# Editing a minibinder against BclA

Our starting design is a 63-residue minibinder whose three helices lie against strands and loops of the target, the BclA protein from Caudoviricetes. The structures and outcomes we discuss are all predictions, untested by experiment.

Target sequence: MSNNNCRNRYYKSAQTAYNNTAQAYAAAGTQINIEGNLATNTGCSIDTQTGGFNINDTGLYRISYNVTHTPSAAGVAIVQLYNGASALPCAISQETVAADSVYTTHVETVLYLAACCAIRPAISAQISGVAGTINHVCASAVRLA

Starting binder: SERILDGMSRAERRAVMEELARRILRAYRRGEEAELSERDERILMEMQNYPELMRFMTRYMRQ

Predicted complex (target, then binder):
């Protein structure tokens, strides 16, 4: 289906996506899938996909993940945002957790992303450190400028 | 090189970032495109080399 907002590259983009289907995760690291309904697709700068957000225009973005999960073991659970293979150092949460308790982790960052030529930033999130189940995820990406 | 933020003190960097953050948030809240100069864009790119500015910007844009 055509996206009329894609003709106006200056129109601000905002995407909210969620997944409330259980996702198993492993201590070695598991991508957090956000497949679900989009709240809105205003503008052309952000495409939502199962693994996260593709960024189509250079700009300043706010990106956030809220992850509700139930670890199956005690330890340190880590949620980390990435641009491609590169971890985003300011977008990390580390929490000491107990098995079989429910936790909600928030990770958020504002960053300048350069989209150039054939390379587009691809923002994703991983959870690691302990094994468990992701109960819910809600993620959003907003182009601020 | 023309690195803008390197030539400033810590207090000056914070003042520049706060002014820029205020303009961006104001435009965003009004549904308007922020008017960013080439200098502004370079500052935003350079801010990512300063963790304290990144934390400031992230916190500011929650408002």
């Amino acid at each position: 289906m055509s996206n009329n907002n894609c003709r106006n590259r200056y129109y601000k983009s905002a995407q909210t996506a969620y997944n409330n289907t259980a996702q198993a995760y492993a201590a070695a690291g598991t991508q957090i899938n956000i497949e679900g309904n989009l709240a809105t697709n205003t503008g052309c700068s952000i495409d939502t996909q199962t693994g996260g957000f593709n960024i189509n225009d250079t700009g300043l973005y706010r990106i956030s993940y809220n992850v509700t999960h139930t670890p199956s073991a005690a330890g340190v659970a880590i949620v980390q945002l990435y641009n491609g293979a590169s971890a985003l150092p300011c977008a990390i949460s580390q929490e000491t957790v107990a098995a079989d308790s429910v936790y909600t982790t928030h990770v958020e960052t504002v960053l300048y992303l350069a989209a150039c030529c054939a390379i587009r930033p691809a923002i994703s999130a991983q959870i690691s450190g302990v094994a468990g189940t992701i109960n819910h995820v809600c993620a959003s990406a907003v182009r601020l400028a | 090189s023309e690195r803008i933020l390197d030539g400033m003190s810590r207090a000056e960097r914070r003042a520049v970032m706060e002014e820029l953050a205020r303009r961006i948030l104001r435009a965003y809240r009004r549904g308007e495109e922020a008017e960013l100069s080439e200098r502004d864009e370079r500052i935003l790119m350079e801010m990512q080399n300063y963790p304290e500015l990144m934390r400031f910007m992230t916190r500011y844009m929650r408002q």

On the binder's first helix, I24 rests against target L60, L144 and A145, and Y28 against target K12, V142 and L144. The second helix gathers L44, M45 and Q48 around target Y112. The third lays M54, M57, T58 and M61 along target residues E108 to L111. Both chains have an R62: the binder's forms a salt bridge with target E108, while the target's hydrogen-bonds to the backbone of binder M61.

Each design edits the best binder so far, which we call the baseline.

## 1. M61→W

Relative to the baseline, M61→W makes the predicted interaction neither stronger nor weaker. Tryptophan on the third helix covers target V110 and L144, as methionine does, but loses the backbone hydrogen bond to target R62. The extra bulk finds no new partner, and we keep methionine.

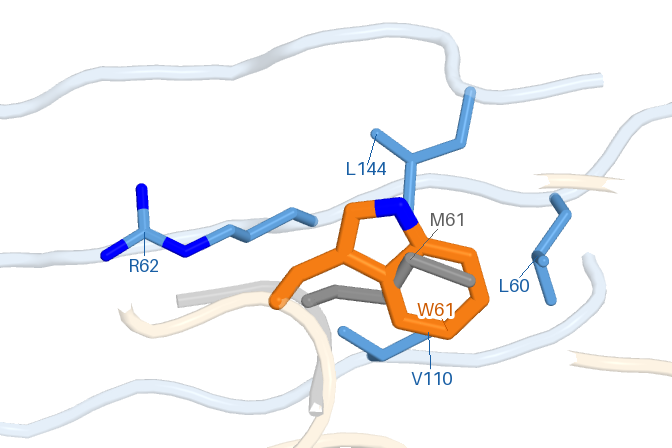
M61→W beside target L60, R62, V110 and L144, with the old side chain gray, the new one orange and target residues blue. In every panel, a dashed line is a polar contact in that particular model; only those that persist from model to model count as bonds in the text.

## 2. R26→E

Following R26→E, the modelled complex is about equally stable. Neither side chain at this first-helix position keeps contact with the target, which probably explains why reversing the charge matters so little. The baseline stands.

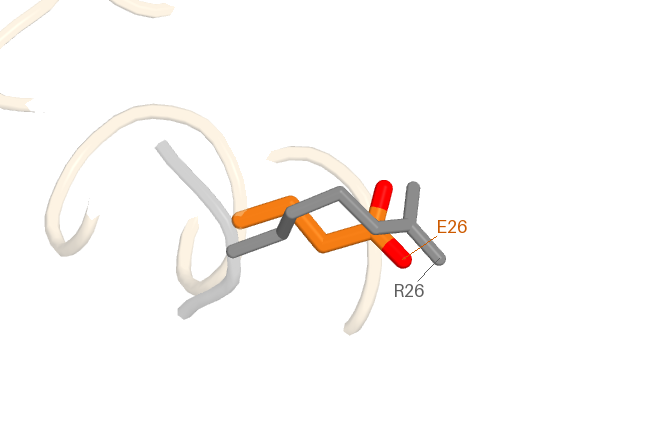
R26→E, with no target residue near enough to draw.

## 3. Q48→P

Per the model, binding after Q48→P moves sharply downward. Glutamine hydrogen-bonds to the backbone of target Y112, whereas the proline variant cannot be placed reliably on the target. Proline cannot donate that bond and may also distort the second helix. We keep Q48.

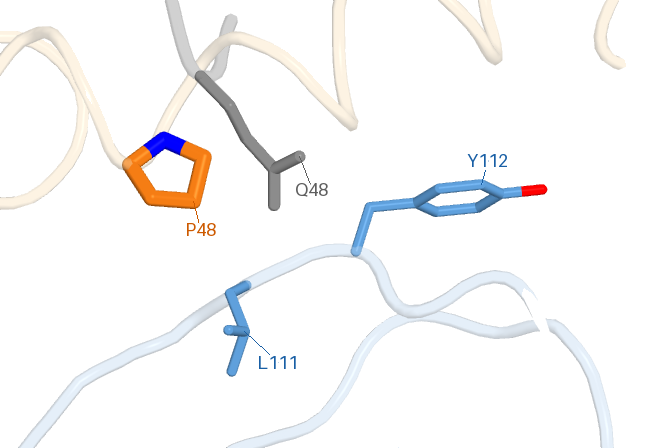
Q48→P beside target L111 and Y112.

## 4. M61→I

M61→I makes the predicted interaction weaker than the baseline's. Isoleucine still meets target V110 and L144, but the backbone bond to target R62 disappears. Tryptophan loses that bond without penalty, so the cause may instead be isoleucine's branching near the backbone, which suits a helix less well. Methionine stays.

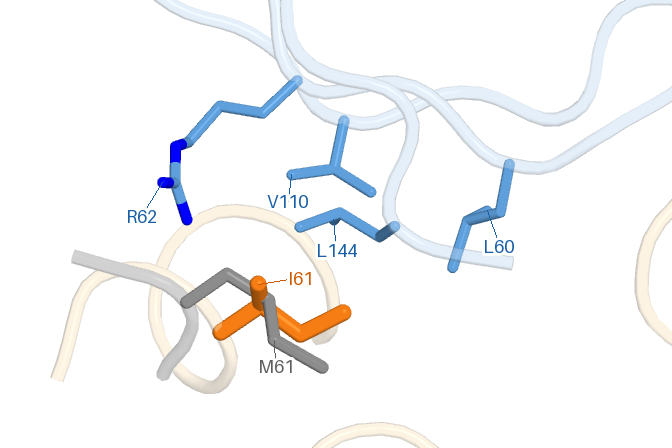
M61→I among target L60, R62, V110 and L144.

## 5. E19→D/M61→F

Following E19→D/M61→F, the computed complex is more stable. Phenylalanine keeps the contacts with target V110, L144 and R62, and here also reaches target L60. Its flat ring plausibly fits this hydrophobic patch well. Position 19, on the first helix, has no lasting contact either way, though we cannot separate the two edits. Both enter the baseline.

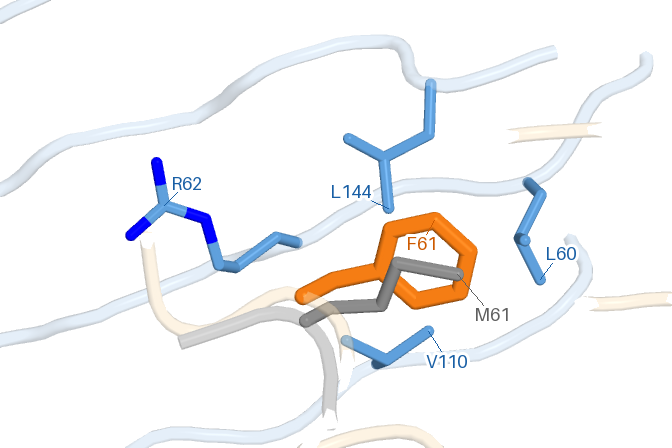
M61→F among target L60, R62, V110 and L144.

## 6. A15→E/R30→N/M45→Q

Predicted binding after A15→E/R30→N/M45→Q moves neither up nor down. First-helix positions 15 and 30 stay clear of the target. Glutamine at 45 leans on target Y112 as methionine does, although binder Q48 stops packing against that tyrosine. Position 45 appears to tolerate a polar side chain, but we carry none of these edits forward.

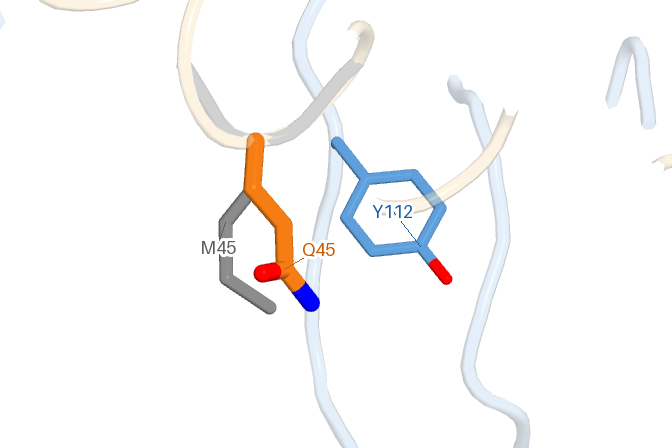
M45→Q beside target Y112.

## 7. I24→L/L36→Y/Q48→A

Relative to the baseline, I24→L/L36→Y/Q48→A makes the modelled interaction much weaker. Leucine at 24 keeps target A145 but loses L60 and L144, and alanine at 48 gives up the hydrogen bond and packing with target Y112. Tyrosine at loop position 36 settles against target A145, while binder E41 and M47 gain contacts with target Y112 and L111, respectively. The losses seem to outweigh these gains, and we discard the set.

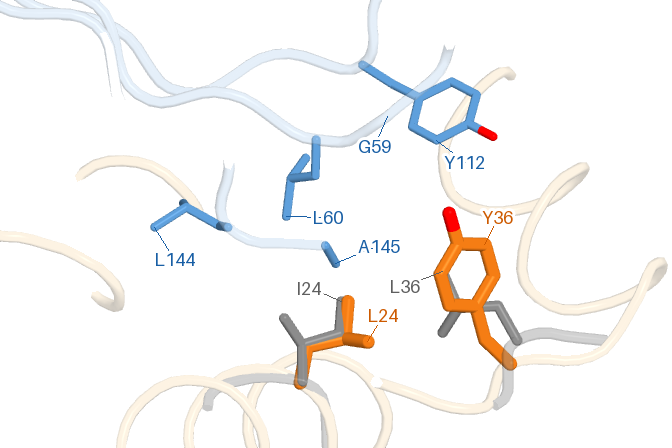
I24→L and L36→Y near target G59, L60, Y112, L144 and A145.

## 8. E41→W

Following E41→W, the complex is predicted to be more stable. Glutamate on the second helix only grazes target Y112, while tryptophan spreads across G59, Y112 and A145. Glycine and alanine are small, so they probably leave room for a broad ring to lie close. Although binder L44 loses its contact with target Y112, W41 joins the baseline.

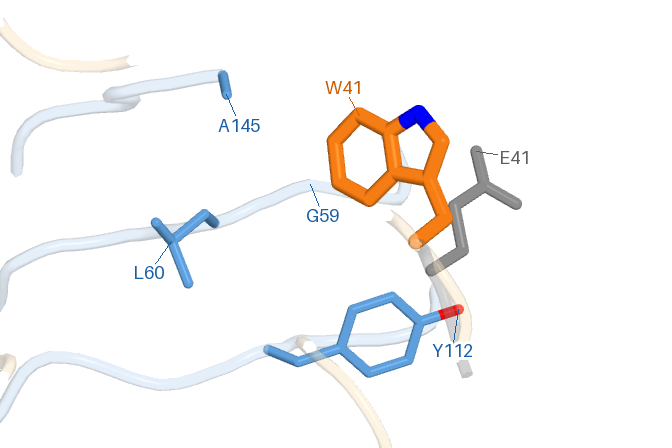
E41→W beside target G59, L60, Y112 and A145.

## 9. Y28→L/Q48→G/F61→L

Computed binding after Y28→L/Q48→G/F61→L falls steeply, and no dependable bound arrangement emerges. The edits remove one ring from target K12, V142 and L144, another from V110 and L144, and the side chain that bonds to Y112. With all three helices altered, we cannot assign the blame. The baseline holds.

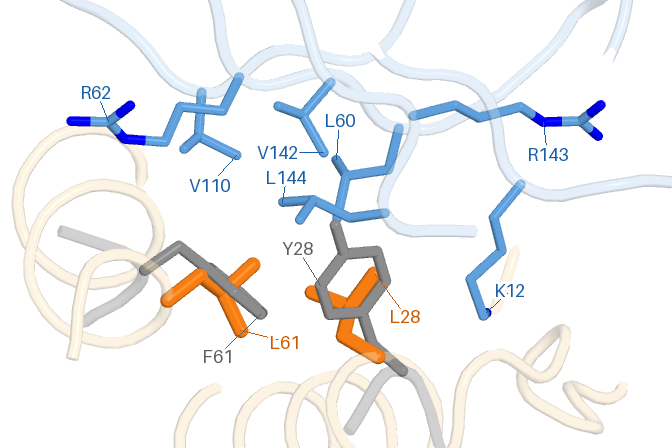
Y28→L and F61→L, overlaid on the baseline pose, near target K12, V110, V142 and L144.

## 10. E2→R/M45→R/N49→H

E2→R/M45→R/N49→H makes the predicted interaction stronger. Arginine at 45 stays against target Y112, and its second-helix neighbor M47 gains contact with target L111. Positions 2 and 49 have no persistent partner before or after. Arginine's positive charge may suit the tyrosine ring, but no single edit can take the credit. All three carry forward.

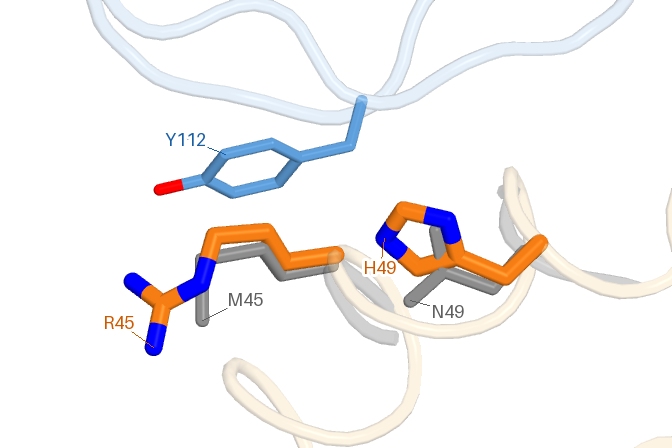
M45→R and N49→H near target Y112.

## 11. W41→E

Following W41→E, the modelled complex is less stable. The broad contact with target G59, Y112 and A145 shrinks to a brush against Y112. Binder L44 regains target Y112 and binder F61 reaches target L60, apparently without making up the difference. This reversal supports the value of tryptophan, which we keep.

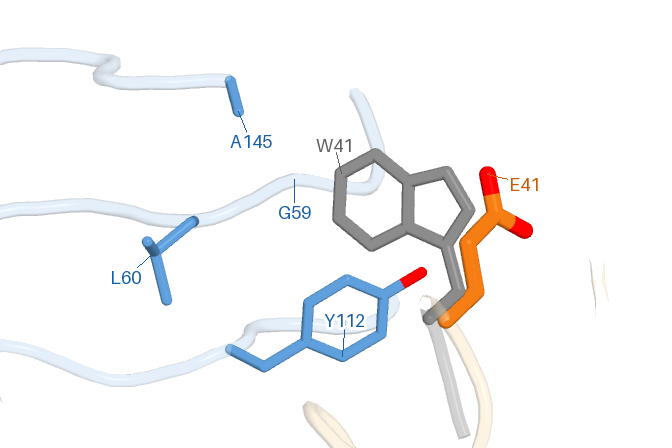
W41→E beside target G59, L60, Y112 and A145.

## 12. W41→E/T58→A

Per the model, binding after W41→E/T58→A moves downward. The tryptophan's packing is lost again. On the third helix, threonine fits against target E108 and T109 and hydrogen-bonds to the V110 backbone, while alanine only skims that strand. W41→E alone is also a setback, so the cost of T58→A remains unclear. We keep neither.

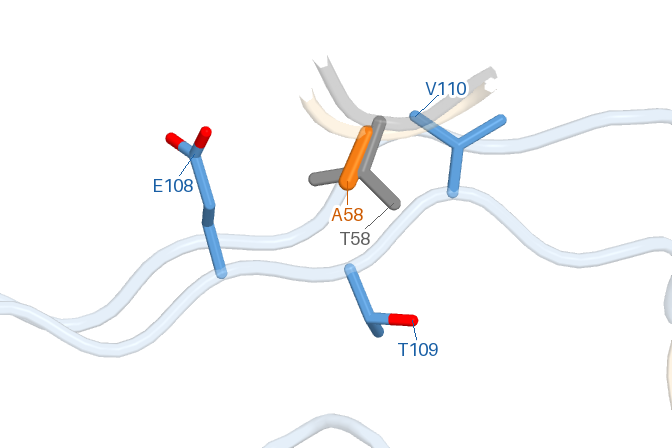
T58→A beside target E108, T109 and V110.

## 13. E32→L/M47→R

Relative to the baseline, E32→L/M47→R makes the expected interaction far weaker, leaving the binder's placement uncertain. In the baseline, loop residue E32 hardly reaches target Y11, whereas M47 sits against target L111. Putting a charge on that hydrophobic surface is the likelier problem, though it is not tested alone. Both edits are dropped.

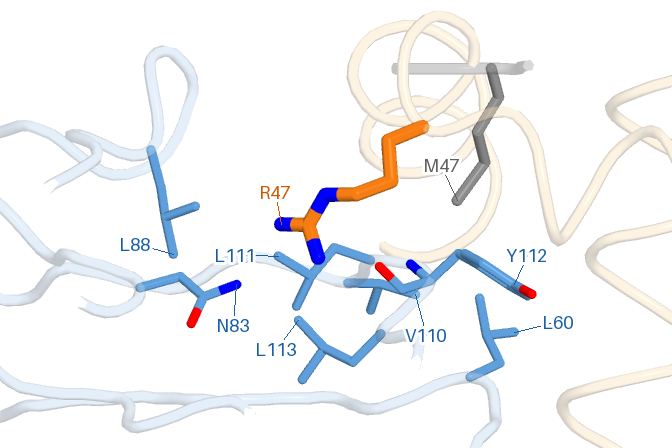
M47→R, overlaid on the baseline pose, among target residues including L60, L111, Y112 and L113.

## 14. I24→F/A34→V/T58→A

Following I24→F/A34→V/T58→A, the predicted complex is much less stable and has no trustworthy geometry. Phenylalanine may be too large for isoleucine's place against target L60, L144 and A145, and alanine at 58 lacks the hydroxyl for bonding to target V110. Loop residue A34 has no regular contact to lose. The causes remain entangled, and the baseline stands.

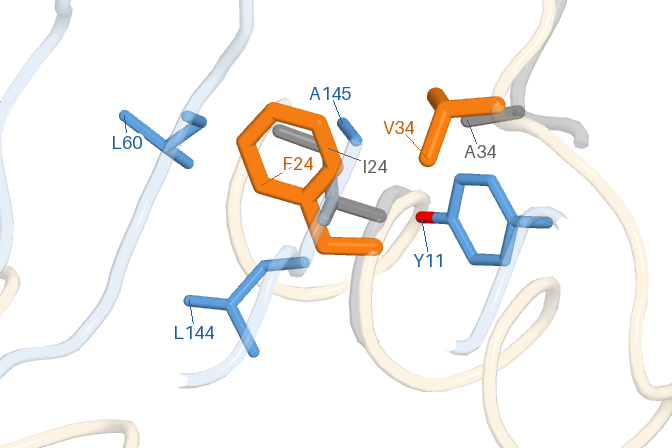
I24→F and A34→V, overlaid on the baseline pose, near target Y11, L60, L144 and A145.

## 15. W41→E/R45→M/M54→H

Modelled binding after W41→E/R45→M/M54→H drops sharply. Positions 41 and 45 still meet target Y112, but 41 no longer covers G59 and A145. Histidine at 54 keeps target C90 and trades L111 for hydrogen bonds to T109 and the V110 backbone. Binder L44 and M57 also lose target L60 and V110, respectively. The new bonds seem a poor exchange for so much hydrophobic contact, and we reject the set.

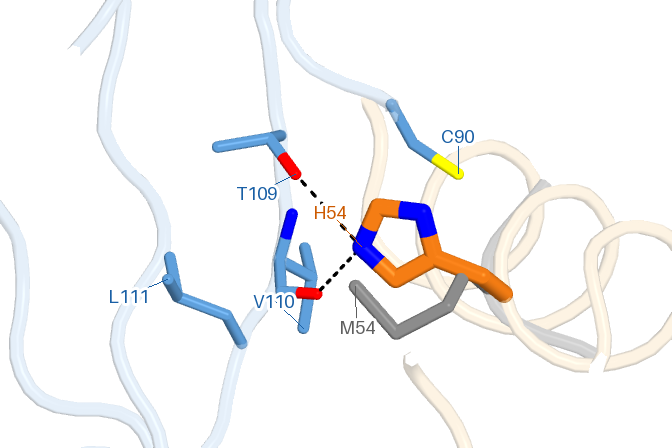
M54→H beside target C90, T109, V110 and L111.

## 16. E32→K/R45→H/Q63→A

E32→K/R45→H/Q63→A makes the computed interaction much weaker. Loop positions 32 and 63 lose faint contacts with target Y11 and R62. Histidine at 45 meets target Y11 instead of Y112, suggesting that the binder has shifted. Binder M47 and M54 also leave target L111, and binder R62 stops packing against target E108. The baseline is unchanged.

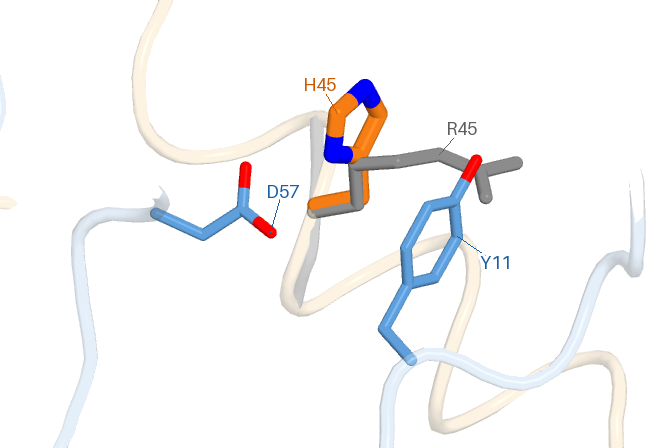
R45→H near target Y11 and D57, with the old binder overlaid on the new pose.

## 17. R30→N

Following R30→N, the predicted complex is about as stable as before. Neither side chain engages the target from this first-helix position, in keeping with design 6. We retain arginine.

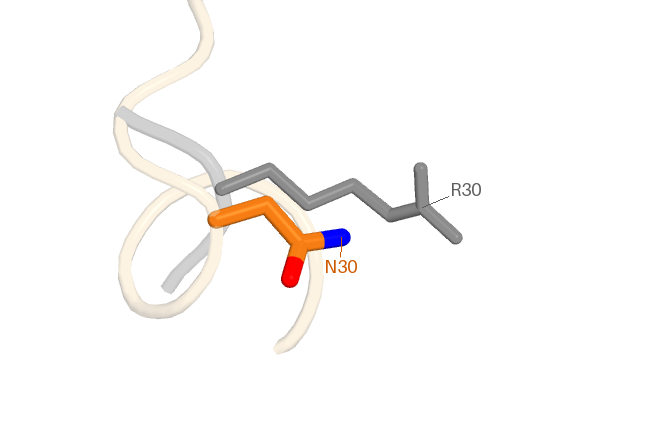
R30→N, with no target residue close enough to show.

## 18. P51→I

Per the model, binding after P51→I moves far downward, and the variant finds no convincing position on the target. Proline only brushes target C90, so direct contacts do not explain the loss. It may help shape the beginning of the third helix, and we keep it.

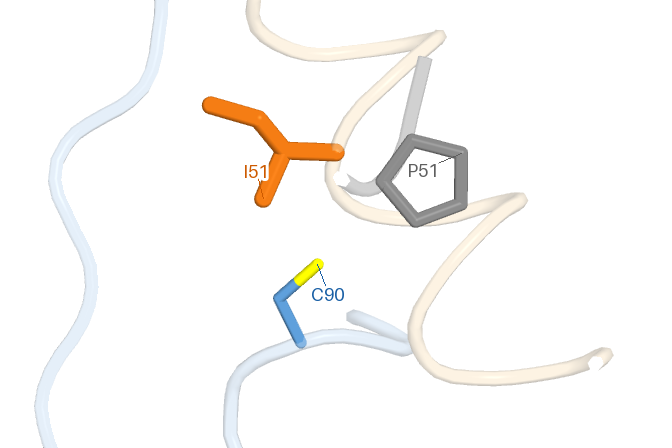
P51→I, overlaid on the baseline pose, beside target C90.

## 19. G31→E/E33→L/Q63→E

Relative to the baseline, G31→E/E33→L/Q63→E makes the predicted interaction much weaker. The loop gains contacts, E31 with target K12 and L33 with target Y11 and R143. However, position 63 loses its light touch on target R62, and binder M47 and R62 stop packing against target L111 and E108, respectively. Replacing a flexible glycine and engaging the loop may pull the binder out of place. We keep none of these edits.

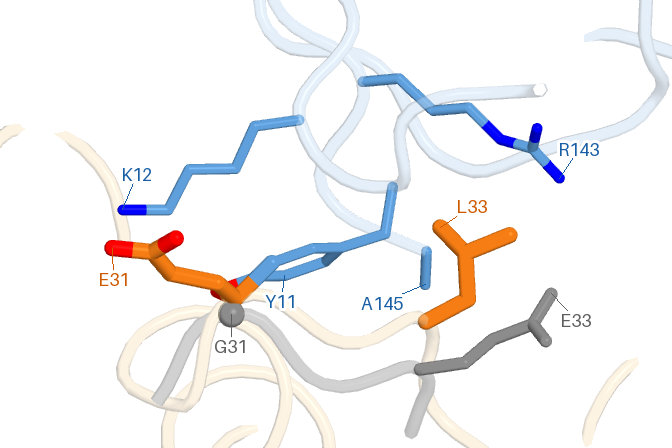
G31→E and E33→L near target Y11, K12, R143 and A145.

## What this target wants from a binder

The best binder overall is design 10, which carries E2→R/E19→D/E41→W/M45→R/N49→H/M61→F and is predicted to bind far better than the start.

Final binder: SRRILDGMSRAERRAVMEDLARRILRAYRRGEEAELSERDWRILREMQHYPELMRFMTRYFRQ

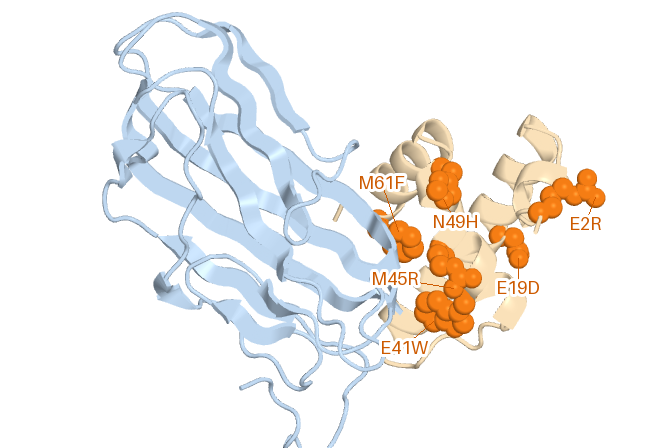
The final complex, with the target pale blue, the binder pale orange and side chains that differ from the start as orange spheres.

The predictions favor broad hydrophobic coverage of the target's strands. The clearest case is binder W41 over target G59, Y112 and A145, supported by single edits in both directions. Against target V110 and L144, phenylalanine appears to suit position 61, although it arrives with a second edit. Binder I24 and Y28 hold the region around target L144, while L44, M47, M54 and M57 supply nonpolar contact with target L60, C90, V110 and L111.

Around this core, the favored design places R45 against target Y112, bonds T58 to the target's V110 backbone and pairs binder R62 with target E108. Q48 seems worth keeping too: it is not among the final design's main contacts, but every design replacing it fares far worse.

The predictions disfavor proline at 48, isoleucine at 51 or 61, and a return to glutamate at 41. Less certainly, because the edits come in groups, they argue against reshaping I24, putting charged or polar residues at 47 and 54, and adding loop contacts at the expense of the packing on the strands.